# Interface mutations in an antibody Fv against a Pelagibacter DUF2493 protein

A loop lysine is the most distinctive residue of this site on the target, a DUF2493 domain-containing protein from unclassified Candidatus Pelagibacter. The binder is an antibody Fv. All structures and binding effects described here are computed, and none is an experimental observation.

Target sequence: MKIAVVGSRRYENKKKIKDFIFKIKQKYGERTIIVSGGCKTGADKYAKKYALELGLQYEEYPPFHEVHNLYCVLPESRYDKPFSMRNFFVRNKIIASACDFVAGFVPEGVEAKGTMNCISYAKKMKKNHIIIS

Starting Fv: VH: DVQLQESGPSLVKPSQTLSLTCSVTGDSLSSPYWSWIRKFPGNRLEYMGYVSYDGSTYYNPSLKSRISITRDTSKNQYYLDLNSVTTEDTATYYCANIQLDYWGQGTLVTVSA VL: DIVLTQSPATLSVTPGNSVSLSCRASQSVDIEIHWYQQKSHESPRLLIKYTLIRESGIPSRFSGSGSGTDFTLSINSVETEDFGMYFCQQTLNDLYTFGGGTKLEIK

Structure prediction before any mutation:
Amino acid sequence: MKIAVVGSRRYENKKKIKDFIFKIKQKYGERTIIVSGGCKTGADKYAKKYALELGLQYEEYPPFHEVHNLYCVLPESRYDKPFSMRNFFVRNKIIASACDFVAGFVPEGVEAKGTMNCISYAKKMKKNHIIIS
Amino acid sequence: DVQLQESGPSLVKPSQTLSLTCSVTGDSLSSPYWSWIRKFPGNRLEYMGYVSYDGSTYYNPSLKSRISITRDTSKNQYYLDLNSVTTEDTATYYCANIQLDYWGQGTLVTVSA
Amino acid sequence: DIVLTQSPATLSVTPGNSVSLSCRASQSVDIEIHWYQQKSHESPRLLIKYTLIRESGIPSRFSGSGSGTDFTLSINSVETEDFGMYFCQQTLNDLYTFGGGTKLEIK
Repeated sequence: MKIAVVGSRRYENKKKIKDFIFKIKQKYGERTIIVSGGCKTGADKYAKKYALELGLQYEEYPPFHEVHNLYCVLPESRYDKPFSMRNFFVRNKIIASACDFVAGFVPEGVEAKGTMNCISYAKKMKKNHIIIS
Repeated sequence: DVQLQESGPSLVKPSQTLSLTCSVTGDSLSSPYWSWIRKFPGNRLEYMGYVSYDGSTYYNPSLKSRISITRDTSKNQYYLDLNSVTTEDTATYYCANIQLDYWGQGTLVTVSA
Repeated sequence: DIVLTQSPATLSVTPGNSVSLSCRASQSVDIEIHWYQQKSHESPRLLIKYTLIRESGIPSRFSGSGSGTDFTLSINSVETEDFGMYFCQQTLNDLYTFGGGTKLEIK
């Protein structure tokens, strides 16, 4: 089972992310893979932190203009490309396609366009998704 | 994991209705969408359509007047009906999930007088 | 309908060599190309989804590339179990379409 945990770079409610990942571990077991976009702040940061702390597998899909790291599923040759805003959208489509479920974490009253873009791909792909505030 | 198995007749006469059943195990039909695909002689694959968990359907426009895909969630089964068949409908028929990562084994249906 | 044209129709290769299989779309499909292998008397097996993502259990010698209209499945160091038919498929809309296939055979 692969679960995407995505969200706003301004999402700071780490307890909600931890509680969600804990519930996922309880429901689907320790072989569950948590997937994020690799952002160093907000929801992605907490997804990485709590997935590893709870002993779950963790994978990343950063945009292709970022540097490859040991959590990346795709090969190093795909990364370190010229910057493009399109790389964020391609990355979000890849996350939605790779996962069985997409959970988006969005602060109250914030328009999280990147997170909602990932959710919109999951909807189009007819995959399960949820938005958590 | 999900397992899918096609069942139904292997021979159908022209002008009759081809009716197939897909039995799903390892998951419930509360999963979102389930598909039918066929492979003609000569290795041409054709997507036929899907049924969703709520009974909504999508049909390939080339088949829309002849095709019906339905489901019975109490039996974990979904069905293909293809009306008014001709010899050109001879193919191996597969059921699969919407992502096409789980396929049945396929069943050859021959349309012949 | 989005037409997918695969080339070559047949590709003969000695095991250990690398090959590339082409899929060309009649219009842009963004990254929504998926690759399947089908051996005799078997169901299609998903190899690569969304151009890039290798399905679980697929060997790393399989990889995909491309975007828009031109897509490639690469098999590095072909093994004897790799021989069979290969199909590309698109999901840009609900009318999924498949390429005509490339037969990979021993040289």

Numbering is sequential along each chain. Fv residues are labelled heavy or light, and all others belong to the target.

In the starting complex, that lysine, Lys126, lies against heavy Tyr33, heavy Tyr50 and heavy Ile98 and forms a salt bridge with light Asp94. CDR-L1 and CDR-L2 cover a helical surface bearing Lys93, Ile94, Ser97 and Ala98. Each candidate adds one mutation to the incumbent, the best design so far, and is compared with it.

## Candidate 1: heavy Gln99→Tyr

The heavy Gln99→Tyr mutant is predicted to bind far less avidly than the starting design, which remains the incumbent. The CDR-H3 glutamine hydrogen-bonds to the backbone of Met125 and rests against Lys127. Tyrosine still meets Lys127 but bonds to the Lys126 backbone instead. Light Lys49 also loses its hydrogen bond to the Ser97 backbone, and its move away from the like-charged Lys127 apparently fails to compensate.

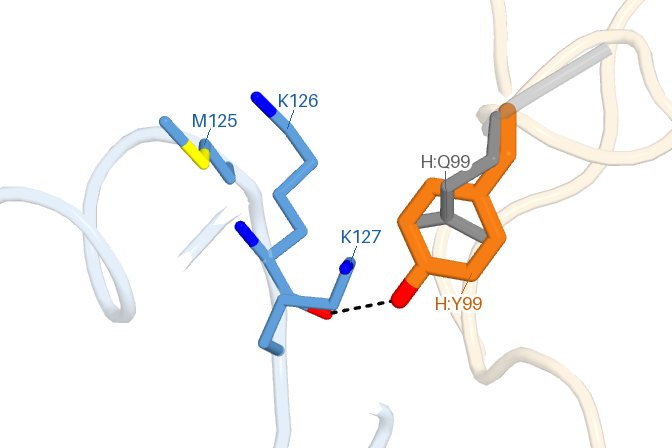
Heavy Gln99→Tyr beside Met125, Lys126 and Lys127, with the old side chain gray, the new one orange and target residues blue. In every panel, a dashed line is a polar contact in that particular model; a bond that most other predictions lack is treated as absent in the text.

## Candidate 2: light Ile53→Leu

For light Ile53→Leu, the computed consequence for complex formation is a gain. Isoleucine at this CDR-L2 position touches Ile94 and Ala98, whereas leucine also reaches Tyr61 and Ser97. Elsewhere, light Leu52 gains contact with Ile94, and light Ser67 forms a hydrogen bond to Arg86. Moving the branch point one carbon outward probably lets the same hydrophobic volume fit this surface more closely. This candidate becomes the incumbent.

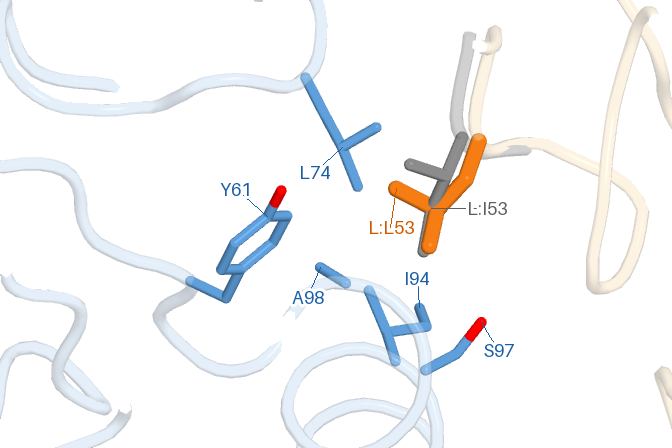
Light Ile53→Leu with target Tyr61, Ile94, Ser97 and Ala98.

## Candidate 3: heavy Gln99→Tyr

Heavy Gln99→Tyr, now combined with light Leu53, seems to hurt predicted binding severely. The backbone hydrogen bond again shifts from Met125 to Lys126 while contact with Lys127 persists. This time the accompanying loss is the bond from light Ser67 to Arg86. The shift common to both backgrounds suggests that the rigid ring cannot place its hydroxyl where glutamine places its amide. The incumbent is retained.

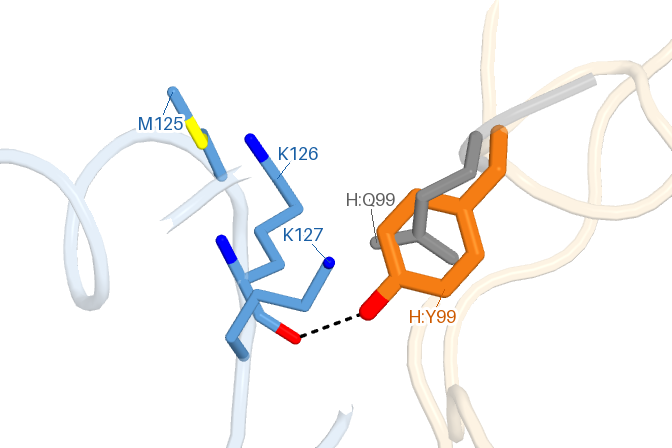
Heavy Gln99→Tyr near target Met125, Lys126 and Lys127.

## Candidate 4: light Tyr50→Arg

Light Tyr50→Arg greatly weakens the modelled interaction. The CDR-L2 tyrosine lies across Lys93, Ser97 and Met125. The arginine variant cannot be placed reliably on the target, so its contacts are unknown. A plausible cause is the replacement of a broad aromatic surface by a flexible cation next to Lys93. The mutation is discarded.

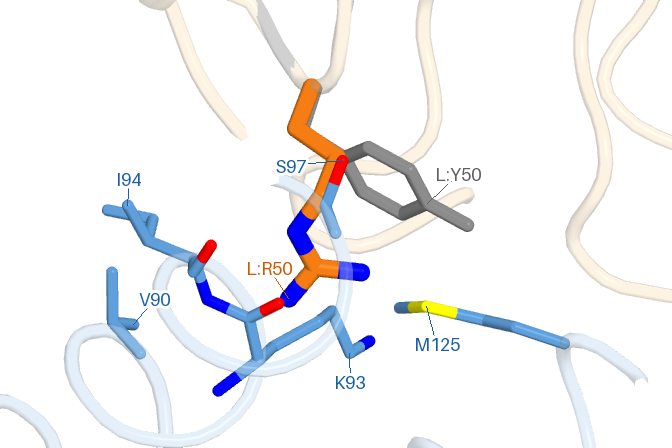
Light Tyr50→Arg, superimposed on the earlier design's pose, with target Lys93, Ser97 and Met125.

## Candidate 5: light Ile31→Phe

With light Ile31→Phe, predicted binding worsens. In the incumbent this CDR-L1 isoleucine leans on Lys93, but phenylalanine finds no stable partner. Light Tyr50 also loses Lys93, and light Leu52 loses Phe64 and Ile94. The larger ring may fit poorly enough to unsettle the neighbouring CDR-L2, and isoleucine is kept.

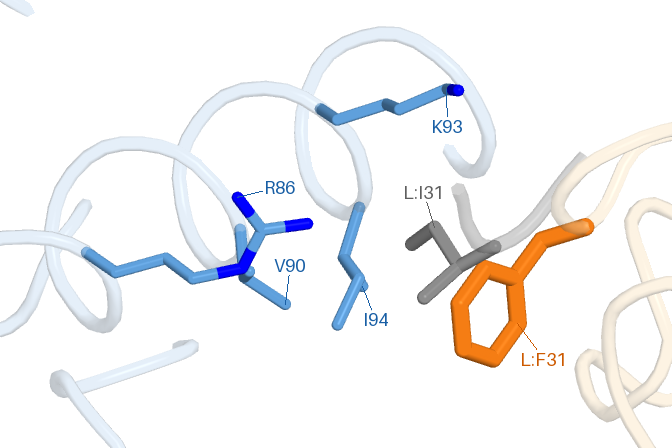
Light Ile31→Phe with target Arg86, Val90, Lys93 and Ile94.

## Candidate 6: light Leu53→Pro

Light Leu53→Pro is expected to render the Fv a far less potent binder. Leucine covers Tyr61, Ile94, Ser97 and Ala98, of which proline retains only Ile94. The contacts of light Leu52 with Ile94 and light Ser67 with Arg86 also disappear. Proline probably lacks the reach for this patch, and its constrained backbone may distort the loop. Leucine stays.

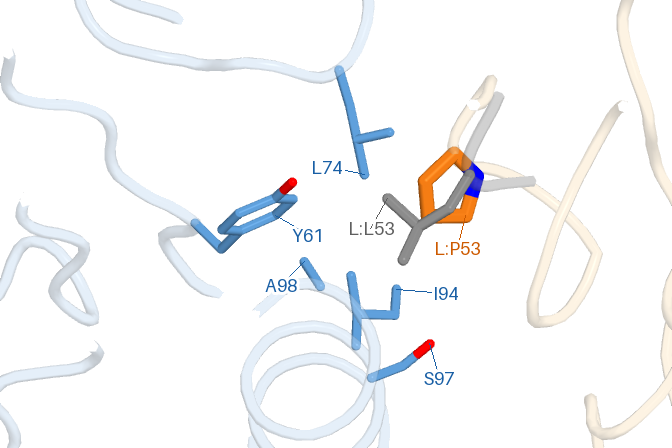
Light Leu53→Pro with target Tyr61, Ile94, Ser97 and Ala98.

## Candidate 7: light Thr91→Tyr

The light Thr91→Tyr mutant is expected to bind much less avidly than the incumbent. This CDR-L3 threonine only grazes Lys124, and the variant yields no dependable binding geometry, so the contacts do not explain the size of the loss. There may simply be no room for an aromatic ring. The incumbent stands.

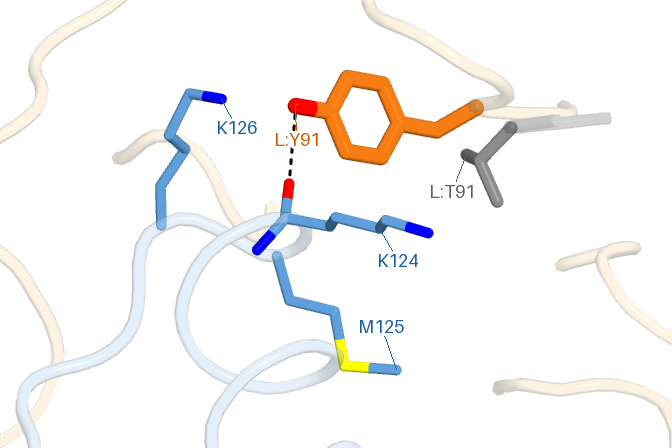
Light Thr91→Tyr beside target Lys124, Met125 and Lys126.

## Candidate 8: heavy Ile98→Thr

For heavy Ile98→Thr, the computed effect on complex formation is a large loss. The CDR-H3 isoleucine sits against Lys126, which threonine scarcely reaches, and the bond from light Ser67 to Arg86 is lost. Lysine carries its charge at the end of a long hydrocarbon stem, and a smaller, more polar neighbour probably shields that stem less well. The mutation is not carried forward.

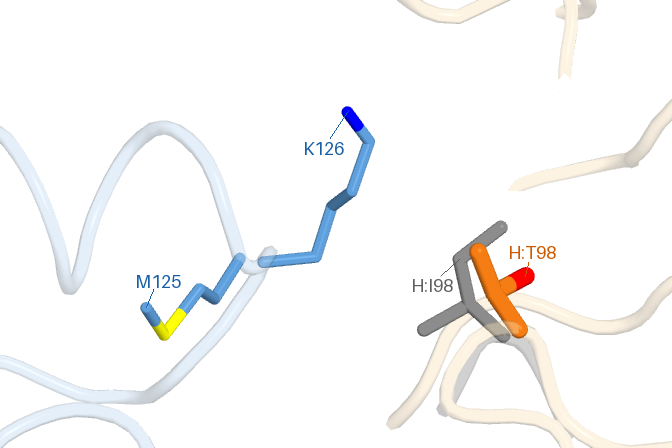
Heavy Ile98→Thr beside target Lys126.

## Candidate 9: light Leu52→Ser

The light Leu52→Ser mutation appears to do great harm to modelled binding. This CDR-L2 leucine contacts Phe64, Leu74, Arg78 and Ile94, whereas serine makes no lasting contact with the target. Light Asp30 also loses its salt bridge to Arg86, light Lys49 its bond to the Ser97 backbone, and light Tyr50 its contact with Lys93. The spread of these losses suggests that leucine anchors the light chain on a largely hydrophobic patch. The incumbent is unchanged.

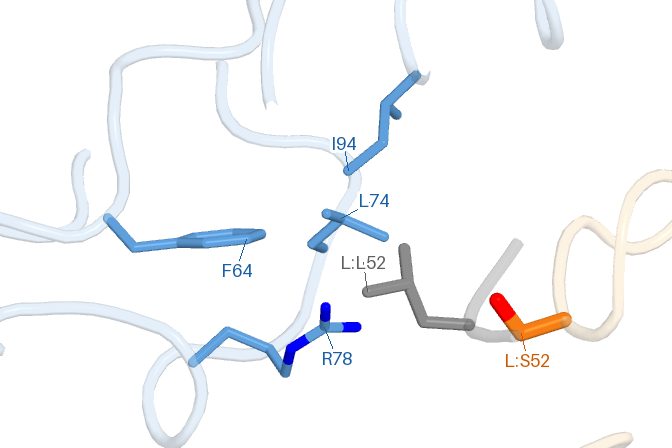
Light Leu52→Ser with target Phe64, Leu74, Arg78 and Ile94.

## Candidate 10: light Leu52→Ile

Light Leu52→Ile leaves the predicted interaction essentially unchanged. Isoleucine meets Phe64, Leu74, Arg78 and Ile94, as leucine does. Together with the serine result, this suggests that the position needs hydrophobic bulk but tolerates either branching pattern. With no clear advantage to the mutation, leucine is retained.

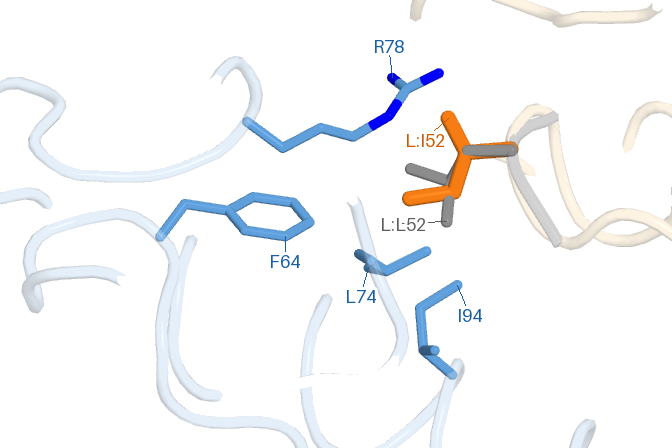
Light Leu52→Ile with target Phe64, Leu74, Arg78 and Ile94.

## Candidate 11: heavy Tyr50→Thr

With heavy Tyr50→Thr, computed binding worsens sharply. The CDR-H2 tyrosine forms part of the enclosure around Lys126, and no trustworthy complex emerges for the threonine variant. Its contacts therefore cannot be described, but threonine is probably too short to replace the ring alongside the lysine. The candidate is set aside.

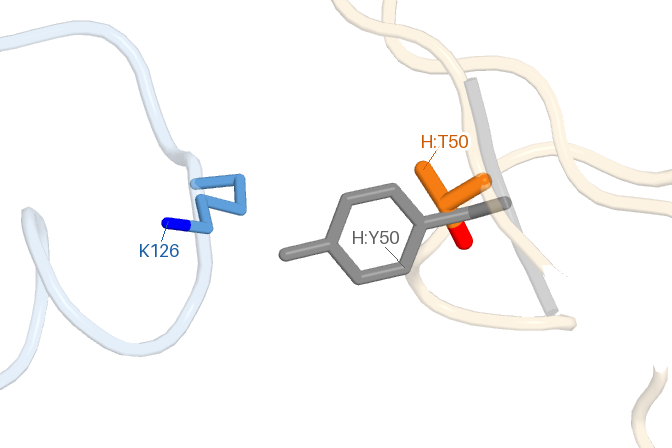
Heavy Tyr50→Thr beside target Lys126.

## Candidate 12: light Asp94→Lys

Light Asp94→Lys is predicted to make the Fv much less potent at binding the target. The CDR-L3 aspartate forms a salt bridge with Lys126, whereas the introduced lysine has no persistent target contact. Heavy Tyr50 also parts from Lys126, and light Ser67 from Arg86. Charge reversal likely turns attraction into repulsion and loosens the surrounding packing. Aspartate is kept.

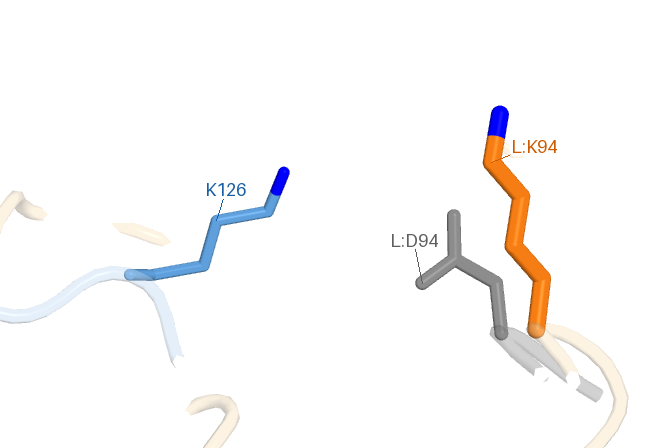
Light Asp94→Lys beside target Lys126.

## Candidate 13: light Glu32→Asp

The light Glu32→Asp mutant is predicted to bind more avidly than the incumbent. The CDR-L1 glutamate rests on Lys93 and, in the incumbent, forms salt bridges with Lys93 and Lys124. Aspartate preserves the packing and salt bridge at Lys93 but gives up Lys124, so the contacts alone do not account for the gain. The shorter side chain may hold its charge near Lys93 at a lower cost in flexibility. This candidate, which also carries light Leu53, becomes the incumbent.

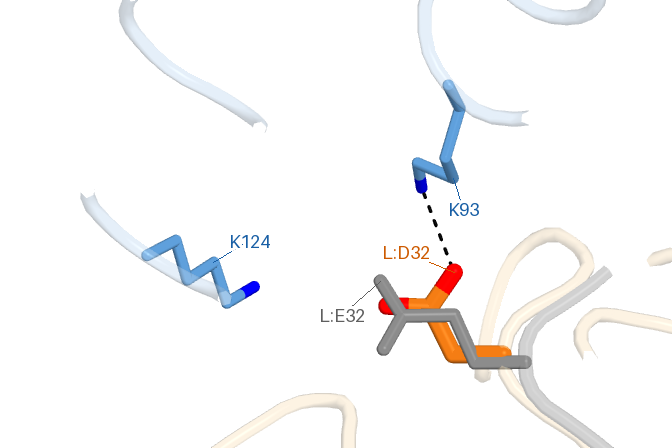
Light Glu32→Asp with target Lys93 and Lys124.

## Candidate 14: light Tyr50→Lys

For light Tyr50→Lys, the modelled consequence is a large loss of binding. Lysine preserves the tyrosine's contacts with Ser97 and Met125 but not that with Lys93, and light Ile31 loses contact with Ile94. As with arginine, removal of the ring and repulsion from Lys93 are both plausible causes, and these variants do not separate them. Tyrosine stays.

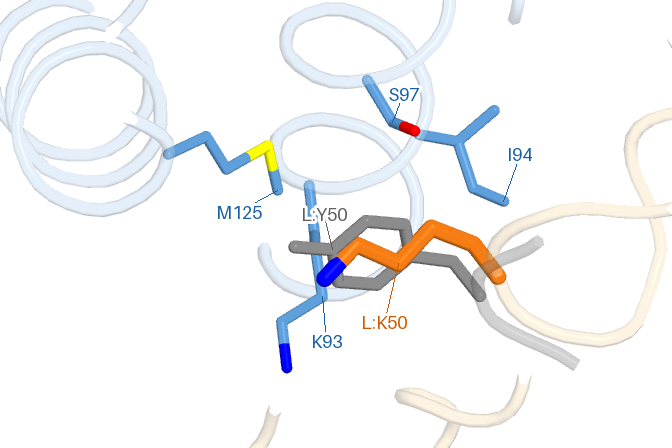
Light Tyr50→Lys with target Lys93, Ile94, Ser97 and Met125.

## Candidate 15: heavy Gln99→Val

The heavy Gln99→Val mutation seems to hurt predicted binding. Valine's side chain cannot make glutamine's hydrogen bond to the Met125 backbone, and it only brushes Met125 and Lys127. Light Asp32 gains a salt bridge with Lys124, apparently too little to compensate. Both valine and tyrosine forfeit the Met125 bond, which supports a role for that particular interaction. The incumbent is retained.

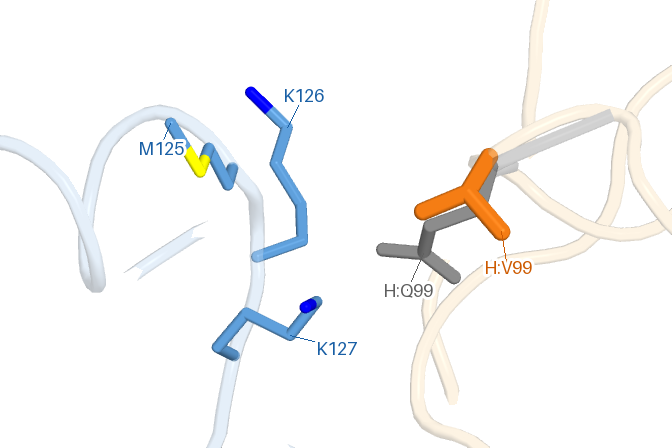
Heavy Gln99→Val near target Met125, Lys126 and Lys127.

## Candidate 16: heavy Ser30→Asn

Heavy Ser30→Asn leaves the computed interaction about where it is. The CDR-H1 serine makes only glancing contact with Asn128, while asparagine lies against target Asp100 and hydrogen-bonds to it. Light Ile31 meanwhile loses contact with Ile94. The changes may cancel, or a peripheral hydrogen bond may add little in competition with water. The mutation is not adopted.

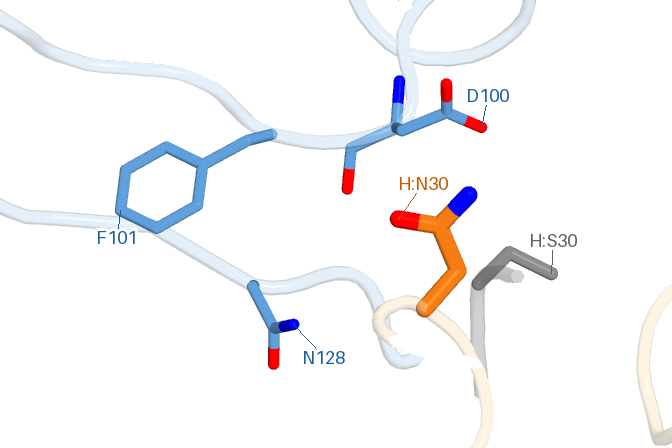
Heavy Ser30→Asn with target Asp100, Phe101 and Asn128.

## The final design

The best design overall is candidate 13, which combines light Ile53→Leu and light Glu32→Asp. It is predicted to bind far better than the starting Fv, and its interface is modelled with confidence.

Final Fv: VH: DVQLQESGPSLVKPSQTLSLTCSVTGDSLSSPYWSWIRKFPGNRLEYMGYVSYDGSTYYNPSLKSRISITRDTSKNQYYLDLNSVTTEDTATYYCANIQLDYWGQGTLVTVSA VL: DIVLTQSPATLSVTPGNSVSLSCRASQSVDIDIHWYQQKSHESPRLLIKYTLLRESGIPSRFSGSGSGTDFTLSINSVETEDFGMYFCQQTLNDLYTFGGGTKLEIK

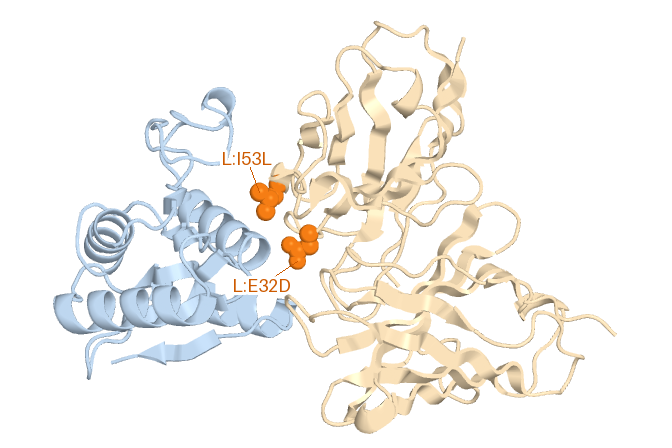
The final complex, with the target pale blue, the Fv pale orange and the side chains from light Ile53→Leu and light Glu32→Asp as orange spheres.

## What the target wants from a binder

The predictions favor enclosing Lys126 with aromatic and aliphatic side chains while pairing its charge with an acid. Heavy Tyr50, heavy Ile98 and light Asp94 fill these roles, joined by the untested heavy Tyr33. Beside them, heavy Gln99 supplies an amide that reaches the Met125 backbone.

On the helical surface, they favor an aromatic ring at light position 50, an aliphatic residue at light 31 and the shorter acid, aspartate, at light 32 opposite Lys93. The hydrophobic patch around Phe64 and Ile94 accepts leucine or isoleucine at light 52, while leucine is preferred at light 53, where it reaches Tyr61 and Ser97.

The predictions disfavor positive charges facing Lys93 or Lys126, small polar replacements for packing residues, proline at light 53, and large rings at light 31, light 91 or heavy 99. The modelled gains come from small adjustments of side-chain shape and length that preserve the chemistry of an existing contact.